Side-chain swaps in a nanobody against a NadR/Ttd14 AAA domain

The surface this nanobody covered was a patchwork of helices and loops, mixing aromatic, aliphatic and charged side chains, on a NadR/Ttd14 AAA domain-containing protein from Bacteroidota. Every structure and binding outcome here was computed, not measured.

Target: MTLQQPWHSDTFFVITGGPGAGKTTLLNALARQHYRCIPEAAREIIQEQLQSGGTALPWKDTALYTRLMLERSVNSYIETFNSHPGNEPVFFDRGIPDTLCYAQLINLGISEAMDLNARQFTYNSKVFLLPPWQEIYQTDTERKQTWEEAVRTYEKMVATYRLYNYQIIEIPKADIETRLAFLLSHIPDLLRK

Starting nanobody: QVQLQESGGGLVQSGGSLRLSCAASRNIIEHATMGWYRQAPGNQRELVASISSSGGTNYVDSVKGRFTISRDIAENTVYLQMNSLNPEDTAVYYCKGRLEHVMIELTYWGKGTQVTVSS

Modelled complex:
Amino acid sequence: MTLQQPWHSDTFFVITGGPGAGKTTLLNALARQHYRCIPEAAREIIQEQLQSGGTALPWKDTALYTRLMLERSVNSYIETFNSHPGNEPVFFDRGIPDTLCYAQLINLGISEAMDLNARQFTYNSKVFLLPPWQEIYQTDTERKQTWEEAVRTYEKMVATYRLYNYQIIEIPKADIETRLAFLLSHIPDLLRK
Amino acid sequence: QVQLQESGGGLVQSGGSLRLSCAASRNIIEHATMGWYRQAPGNQRELVASISSSGGTNYVDSVKGRFTISRDIAENTVYLQMNSLNPEDTAVYYCKGRLEHVMIELTYWGKGTQVTVSS
Repeated sequence: MTLQQPWHSDTFFVITGGPGAGKTTLLNALARQHYRCIPEAAREIIQEQLQSGGTALPWKDTALYTRLMLERSVNSYIETFNSHPGNEPVFFDRGIPDTLCYAQLINLGISEAMDLNARQFTYNSKVFLLPPWQEIYQTDTERKQTWEEAVRTYEKMVATYRLYNYQIIEIPKADIETRLAFLLSHIPDLLRK
Repeated sequence: QVQLQESGGGLVQSGGSLRLSCAASRNIIEHATMGWYRQAPGNQRELVASISSSGGTNYVDSVKGRFTISRDIAENTVYLQMNSLNPEDTAVYYCKGRLEHVMIELTYWGKGTQVTVSS
């Protein structure tokens, strides 16, 4: 058996956070400034399964869904690595470790395949994490998770990324302009647009 | 891709009734929180009513007792029955669906249907 060299890029930046933390707004702001943003795998998988009548959905076959999420996240990393200029930043809407976090939250645990892929495909060591924001979260009457569940999800995200040697950079609870400036201040000047 | 299509809007006299329908192109109604929002000119879009995946309903105070949200899972459709309409109910009404599971959140919006209540 021949071990492959790990894949790594210092220009791949993960942005993550639980529901209601403002992640989509921040990613949209980055895209409007012409930064490349890679969408999370969940939307694509769910859309495909609904269209095909498949069972790999979070509310049906959760284990199969999780395996597809890992595979798509890895494929997305590889495609981006092979096609993206090495001198430009790429912002990933969630990273491979998010799949491991999800698996832990739904009590599947971390499989050997998950662990292997999280070690083999690595991003810049700075991971941007949007914290749960109580004032925004509790005004949304359509949320399924309680505030306490949102905090536990956040804590699991922190623990999972730290397990794989990432440094968590918490995005401040602030308006979008402040959040964007904060994020960009943490990447090298020559990568900024 | 999931699409939401509203219908049933129109012009109605004060005190009248309308029934809005939102048909989803994919079978999501059973697993999503579905909602009706409205936007009058110059205002922000606001929640009117929602129905959770478990069937629980929520209404803003201004429509309680007058509006009823319901769904037909088999027809993949959500309804808003609007009774005792008044001119302040005039707005574009939007259907929204949110699929949420742990860290996953997907939101879908319809294009809207106009409701106009004349005096």

Numbering runs sequentially along each chain, not by an antibody scheme. All swaps were in the binder, and each mutant was compared with the parent, meaning the best design up to then.

1. Histidine 101 to asparagine replaced a CDR3 ring that lay against target Pro58 and Tyr102 and hydrogen-bonded to the latter. The swap was predicted to be deleterious. Asparagine reached only Pro58, suggesting that a small amide filled this space less well than an aromatic ring.

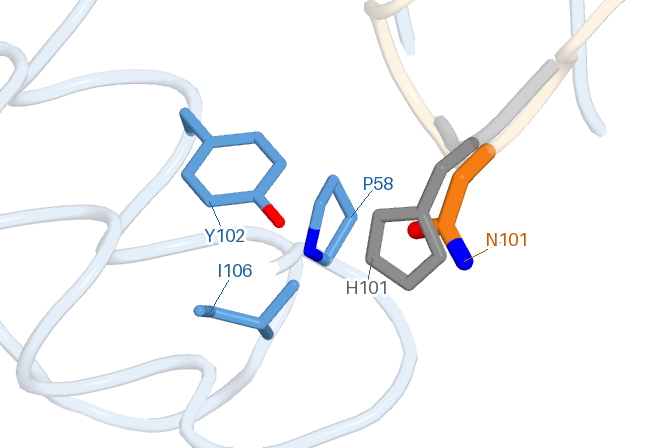
Histidine 101 to asparagine near target Pro58 and Tyr102, with the old side chain gray, the new one orange and target residues blue. Dashes in these pictures mark polar contacts in a single prediction; the text goes by what most predictions agree on, which may be fewer bonds.

2. This mutant combined arginine 26 to serine, isoleucine 28 to methionine and tyrosine 108 to serine. The CDR1 arginine had rested on target Leu50 and Gln51, while the other two grazed Leu50 and Arg43, respectively. The set was predicted to be neutral. Ser26 kept Leu50, and the other new side chains made no lasting contact. The binder's N-terminus engaged Leu50 and Gln51, perhaps offsetting the losses.

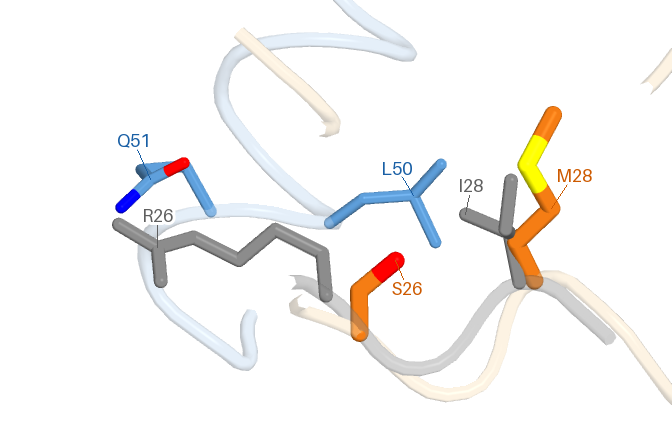
Arginine 26 to serine and isoleucine 28 to methionine beside target Leu50 and Gln51.

3. Threonine 33 to glutamine came with asparagine 58 to aspartate. The old residues had packed against target Glu142 and brushed Thr141, respectively. Together the swaps were expected to reduce affinity. Gln33 added a hydrogen bond to the Glu142 backbone, but binder Tyr37 lost its packing on that glutamate. Asp58 remained marginal, though its charge may have suited this acidic stretch poorly.

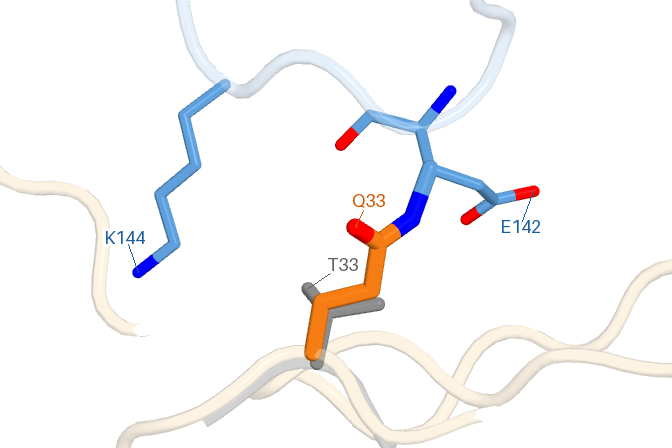
Threonine 33 to glutamine with target Glu142 and Lys144.

4. Three CDR3 swaps came together: leucine 99 to isoleucine, isoleucine 104 to phenylalanine and glutamate 105 to threonine. Leu99 had touched target Trp59; Ile104 had sat among Ala42, Pro58, Tyr65 and Tyr102; and Glu105 had met Pro19 and paired with Arg143. The prediction was deleterious. Ile99 kept Trp59, Phe104 traded Pro58 and Tyr65 for Met69 and Arg94, and Thr105 lost the salt bridge. Either the added bulk or the missing charge could have been responsible.

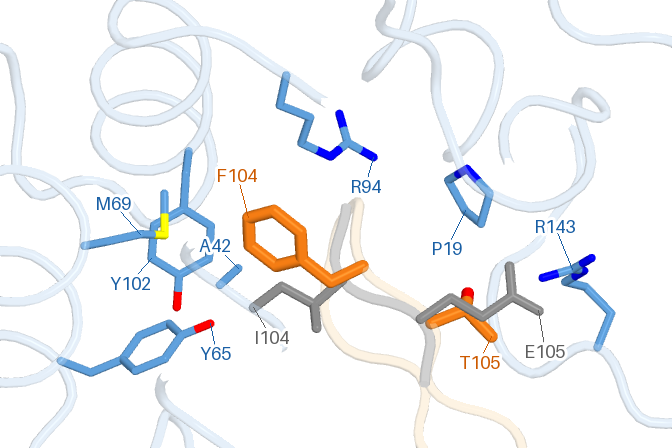
Isoleucine 104 to phenylalanine and glutamate 105 to threonine, with target Ala42, Met69, Tyr102 and Arg143.

5. Arginine 26 to histidine revisited the residue lying over target Leu50 and Gln51. Affinity was expected to stay about the same. Histidine kept both neighbors and hydrogen-bonded to Gln51, so a long, positively charged side chain appeared unnecessary here.

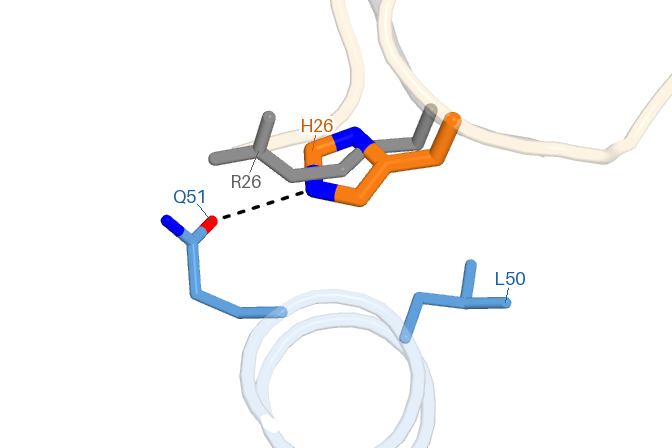
Arginine 26 to histidine against target Leu50 and Gln51.

6. Asparagine 58 to tryptophan, in CDR2, was paired with leucine 106 to isoleucine, in CDR3. The asparagine had only skimmed target Thr141, and the leucine had leaned on Arg43 and Ile46. The pair was expected to enhance affinity and became the parent. Trp58 packed against Thr141, while Ile106 kept the leucine's partners. The binder's Leu47 and N-terminus also gained contacts, and its Ile104 left target Pro58, Tyr65 and Tyr102. Broader coverage of the Thr141 loop plausibly helped, although neither swap was tested alone.

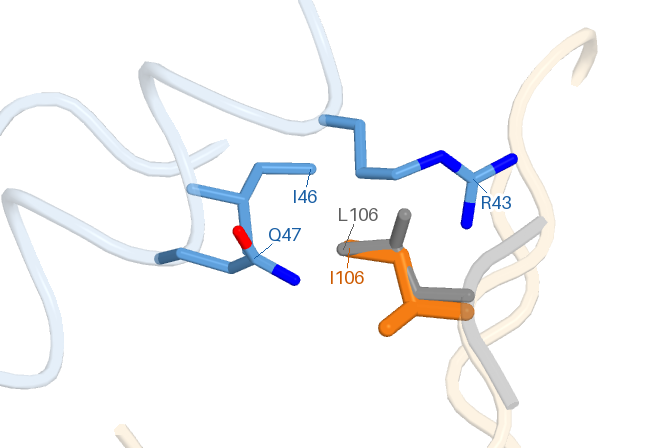
Leucine 106 to isoleucine beside target Arg43, Ile46 and Gln47.

7. Isoleucine 104 to valine trimmed a side chain that now touched target Glu40, Ala42, Arg43 and Ile46. This was predicted to be beneficial and was carried forward. Valine gave up only Glu40. The shorter branched residue may have fitted the helix more comfortably, without pressing a nonpolar group against an acid.

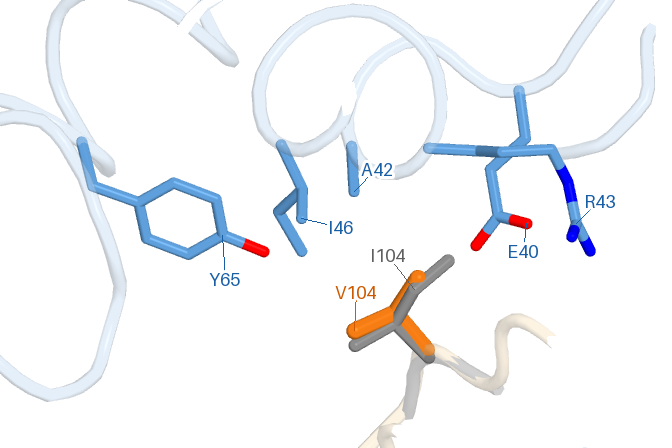
Isoleucine 104 to valine among target Glu40, Ala42, Arg43 and Ile46.

8. The next mutant carried arginine 26 to threonine, threonine 33 to glycine and glutamate 100 to aspartate. Arg26 had packed and hydrogen-bonded at target Leu50 and Gln51, and Thr33 had touched Glu142. Glu100 had paired with Arg143 and bonded to the backbone of Lys144 and Gln145. The combination was expected to reduce affinity. Thr26 retained only Leu50, Gly33 lost steady contact, and Asp100 kept the salt bridge but missed Gln145. Shortening all three probably thinned the interface.

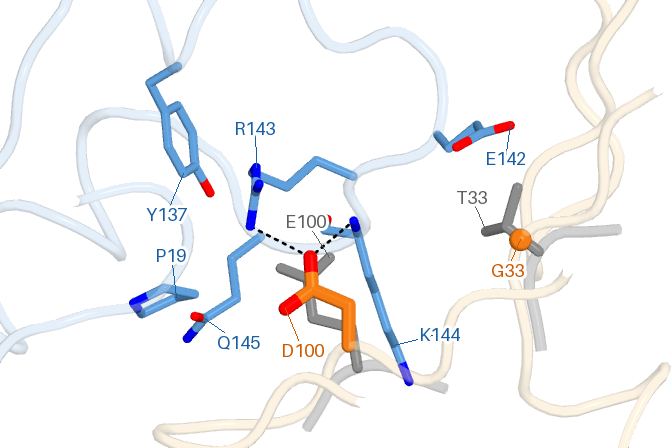
Glutamate 100 to aspartate and threonine 33 to glycine along target Glu142 to Gln145.

9. Methionine 103 to glutamate changed a CDR3 residue nestled among target Arg94, Asp98, Cys101, Tyr102, Leu105 and Met157. It was predicted to be strongly deleterious. Glutamate preserved the backbone hydrogen bond to Arg94 but packed only against Tyr102 and Met157, with its charge close to Asp98. The likely costs were repulsion and stripping water from a carboxylate in a largely nonpolar pocket.

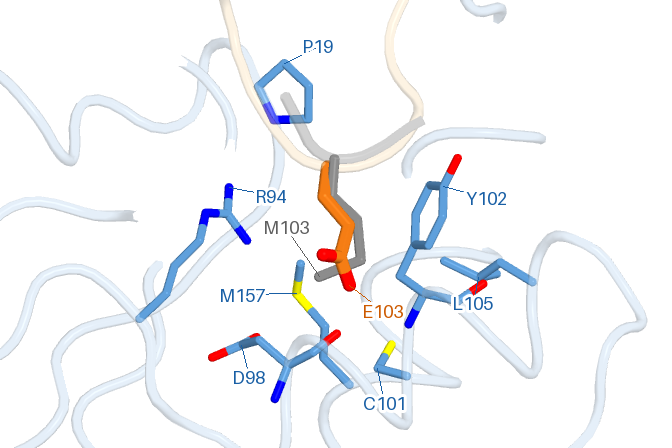
Methionine 103 to glutamate with target Arg94, Asp98, Tyr102, Leu105 and Met157.

10. Arginine 26 to lysine was joined by isoleucine 28 to valine and tyrosine 108 to arginine. All three old residues had met target Leu50, the tyrosine only faintly; Arg26 had also held Gln51, and Tyr108 had grazed Gln47. The mutant was predicted to be deleterious. Val28 stayed on Leu50 and Arg108 remained peripheral, but Lys26 lost Leu50 and the arginine's hydrogen bonds. Binder Val2 also left Leu50, so poorer coverage of that leucine may have contributed.

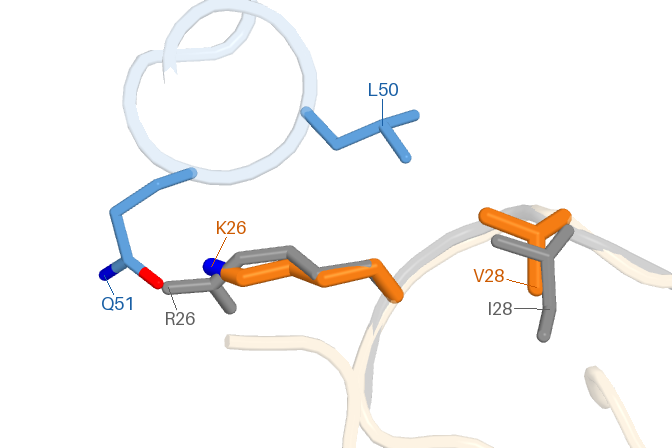
Arginine 26 to lysine and isoleucine 28 to valine near target Leu50 and Gln51.

11. Glycine 35 to proline and serine 53 to proline accompanied histidine 101 to asparagine. Gly35 and Ser53 had been at the fringes of target Glu142 and Lys144, respectively, while His101 had engaged Pro58 and Tyr102. Reduced affinity was expected. Pro35 gained packing on Glu142 and Pro53 stayed marginal, while Asn101 again kept only Pro58. The asparagine had already fared poorly alone, and the prolines may have added backbone strain.

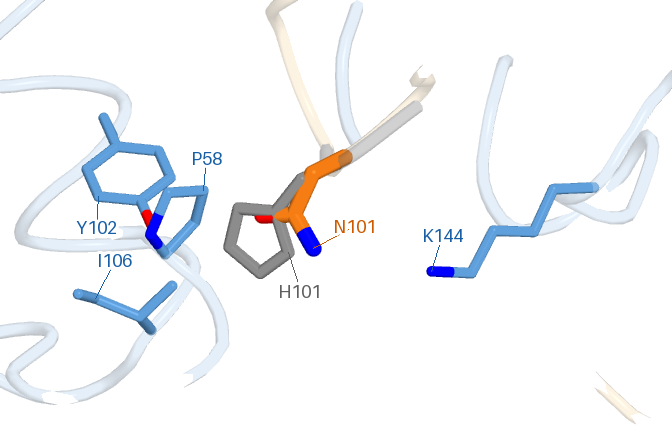
Histidine 101 to asparagine with target Pro58, Tyr102 and Lys144.

12. Serine 53 to histidine and leucine 99 to phenylalanine enlarged residues that had brushed target Lys144 and rested on Trp59, respectively. The pair was predicted to be deleterious. His53 packed on Lys144 and Phe99 added Ile46, yet binder Met103 lost packing with target Arg94 and Leu105. The extra bulk may have nudged the methionine from its seat.

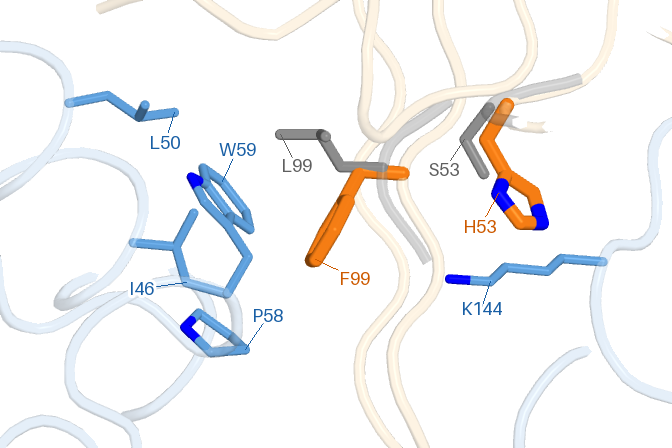
Leucine 99 to phenylalanine and serine 53 to histidine, with target Ile46, Trp59 and Lys144.

13. Serine 53 to threonine, histidine 101 to tyrosine and valine 102 to proline were made together. On the target, the serine had grazed Lys144, the histidine had contacted Pro58 and Tyr102, and the valine had touched Tyr102 and Leu105. This mutant was expected to enhance affinity and became the parent. Tyr101 lay against Pro58 and Trp59, giving up the histidine's hydrogen bond. Pro102 kept target Tyr102, Thr53 stayed peripheral, and binder Glu100 gained contacts with Lys144 and Gln145. Aromatic packing or a stiffer loop could have helped, but their shares were not separated.

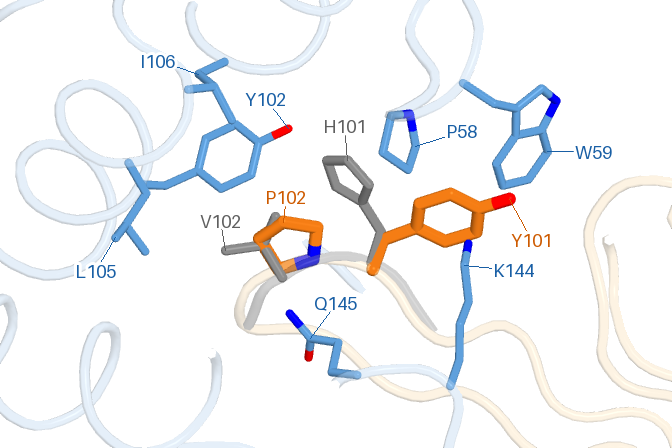
Histidine 101 to tyrosine and valine 102 to proline near target Pro58, Trp59 and Tyr102.

14. Asparagine 27 to isoleucine came with tyrosine 101 to tryptophan. The asparagine had been just within reach of target Leu50, and the tyrosine had covered Pro58 and Trp59. The swaps were expected to reduce affinity. Both new residues kept the same partners, so the contacts offered no explanation.

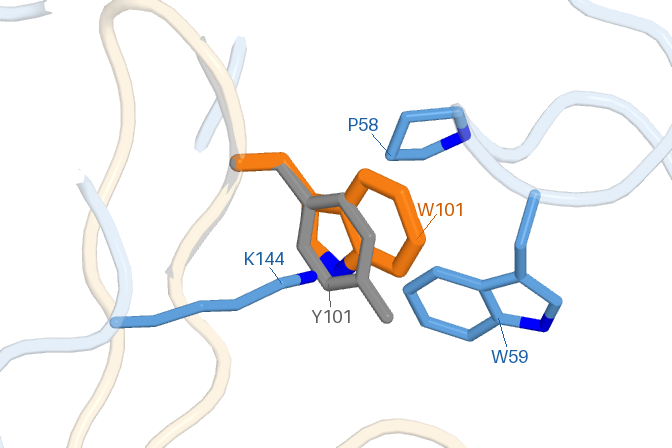
Tyrosine 101 to tryptophan beside target Pro58 and Trp59.

15. Proline 102 to glutamate replaced the binder residue resting on target Tyr102. The predicted effect was neutral, and proline was retained. Glutamate also reached target Leu105 and Ile106, while binder Glu100 lost packing on Gln145. Proline's rigidity therefore seemed dispensable.

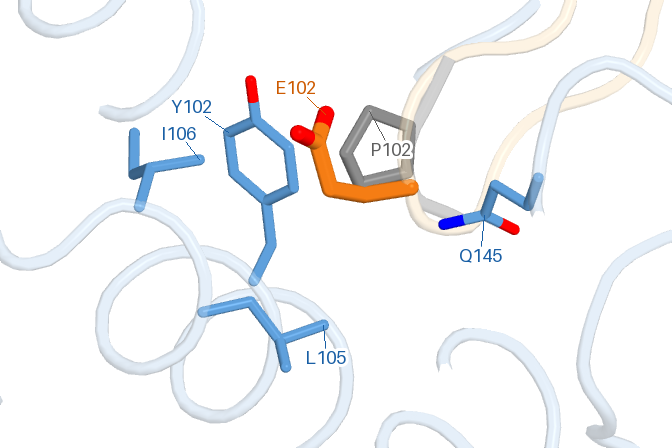
Proline 102 to glutamate with target Tyr102, Leu105 and Ile106.

The best design overall was mutant 13, which carried Thr53, Trp58, Tyr101, Pro102, Val104 and Ile106. It was expected to bind far better than the starting nanobody, and its interface was modelled with confidence.

Final nanobody: QVQLQESGGGLVQSGGSLRLSCAASRNIIEHATMGWYRQAPGNQRELVASISTSGGTWYVDSVKGRFTISRDIAENTVYLQMNSLNPEDTAVYYCKGRLEYPMVEITYWGKGTQVTVSS

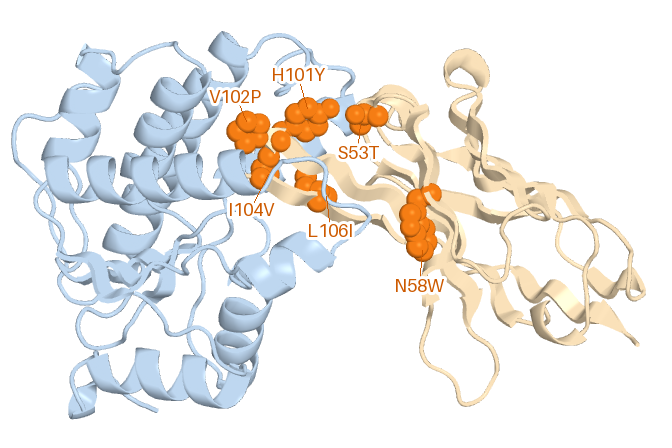
The final complex, with the target pale blue, the binder pale orange and side chains that differ from the start as orange spheres.

For this target, the predictions favored an interface carried mainly by CDR3. Most clearly, they preferred methionine over an acid at binder position 103, in the pocket lined by target Asp98, Tyr102, Leu105 and Met157. They also favored compact branched residues against the helix bearing Ala42 and Ile46, with valine at binder 104 and, less certainly, isoleucine at 106. Over target Pro58 and Trp59, the best design used tyrosine at 101 and leucine at 99.

The target's Asp140 to Gln145 loop was matched with complementary charges: binder Lys96 for Glu142, Arg98 for Asp140, and Glu100 and Glu105 for Arg143. Binder Thr33, Tyr37 and Trp58 packed alongside, though none of these was tested singly. Binder positions 26 and 102 allowed some variety.

The models argued against an acid at 103 and asparagine at 101. Larger rings at 99, 101 and 104 also deserved caution, although they appeared only in combined mutants. Added contacts did not reliably improve predicted affinity, particularly when Met103 lost some of its own.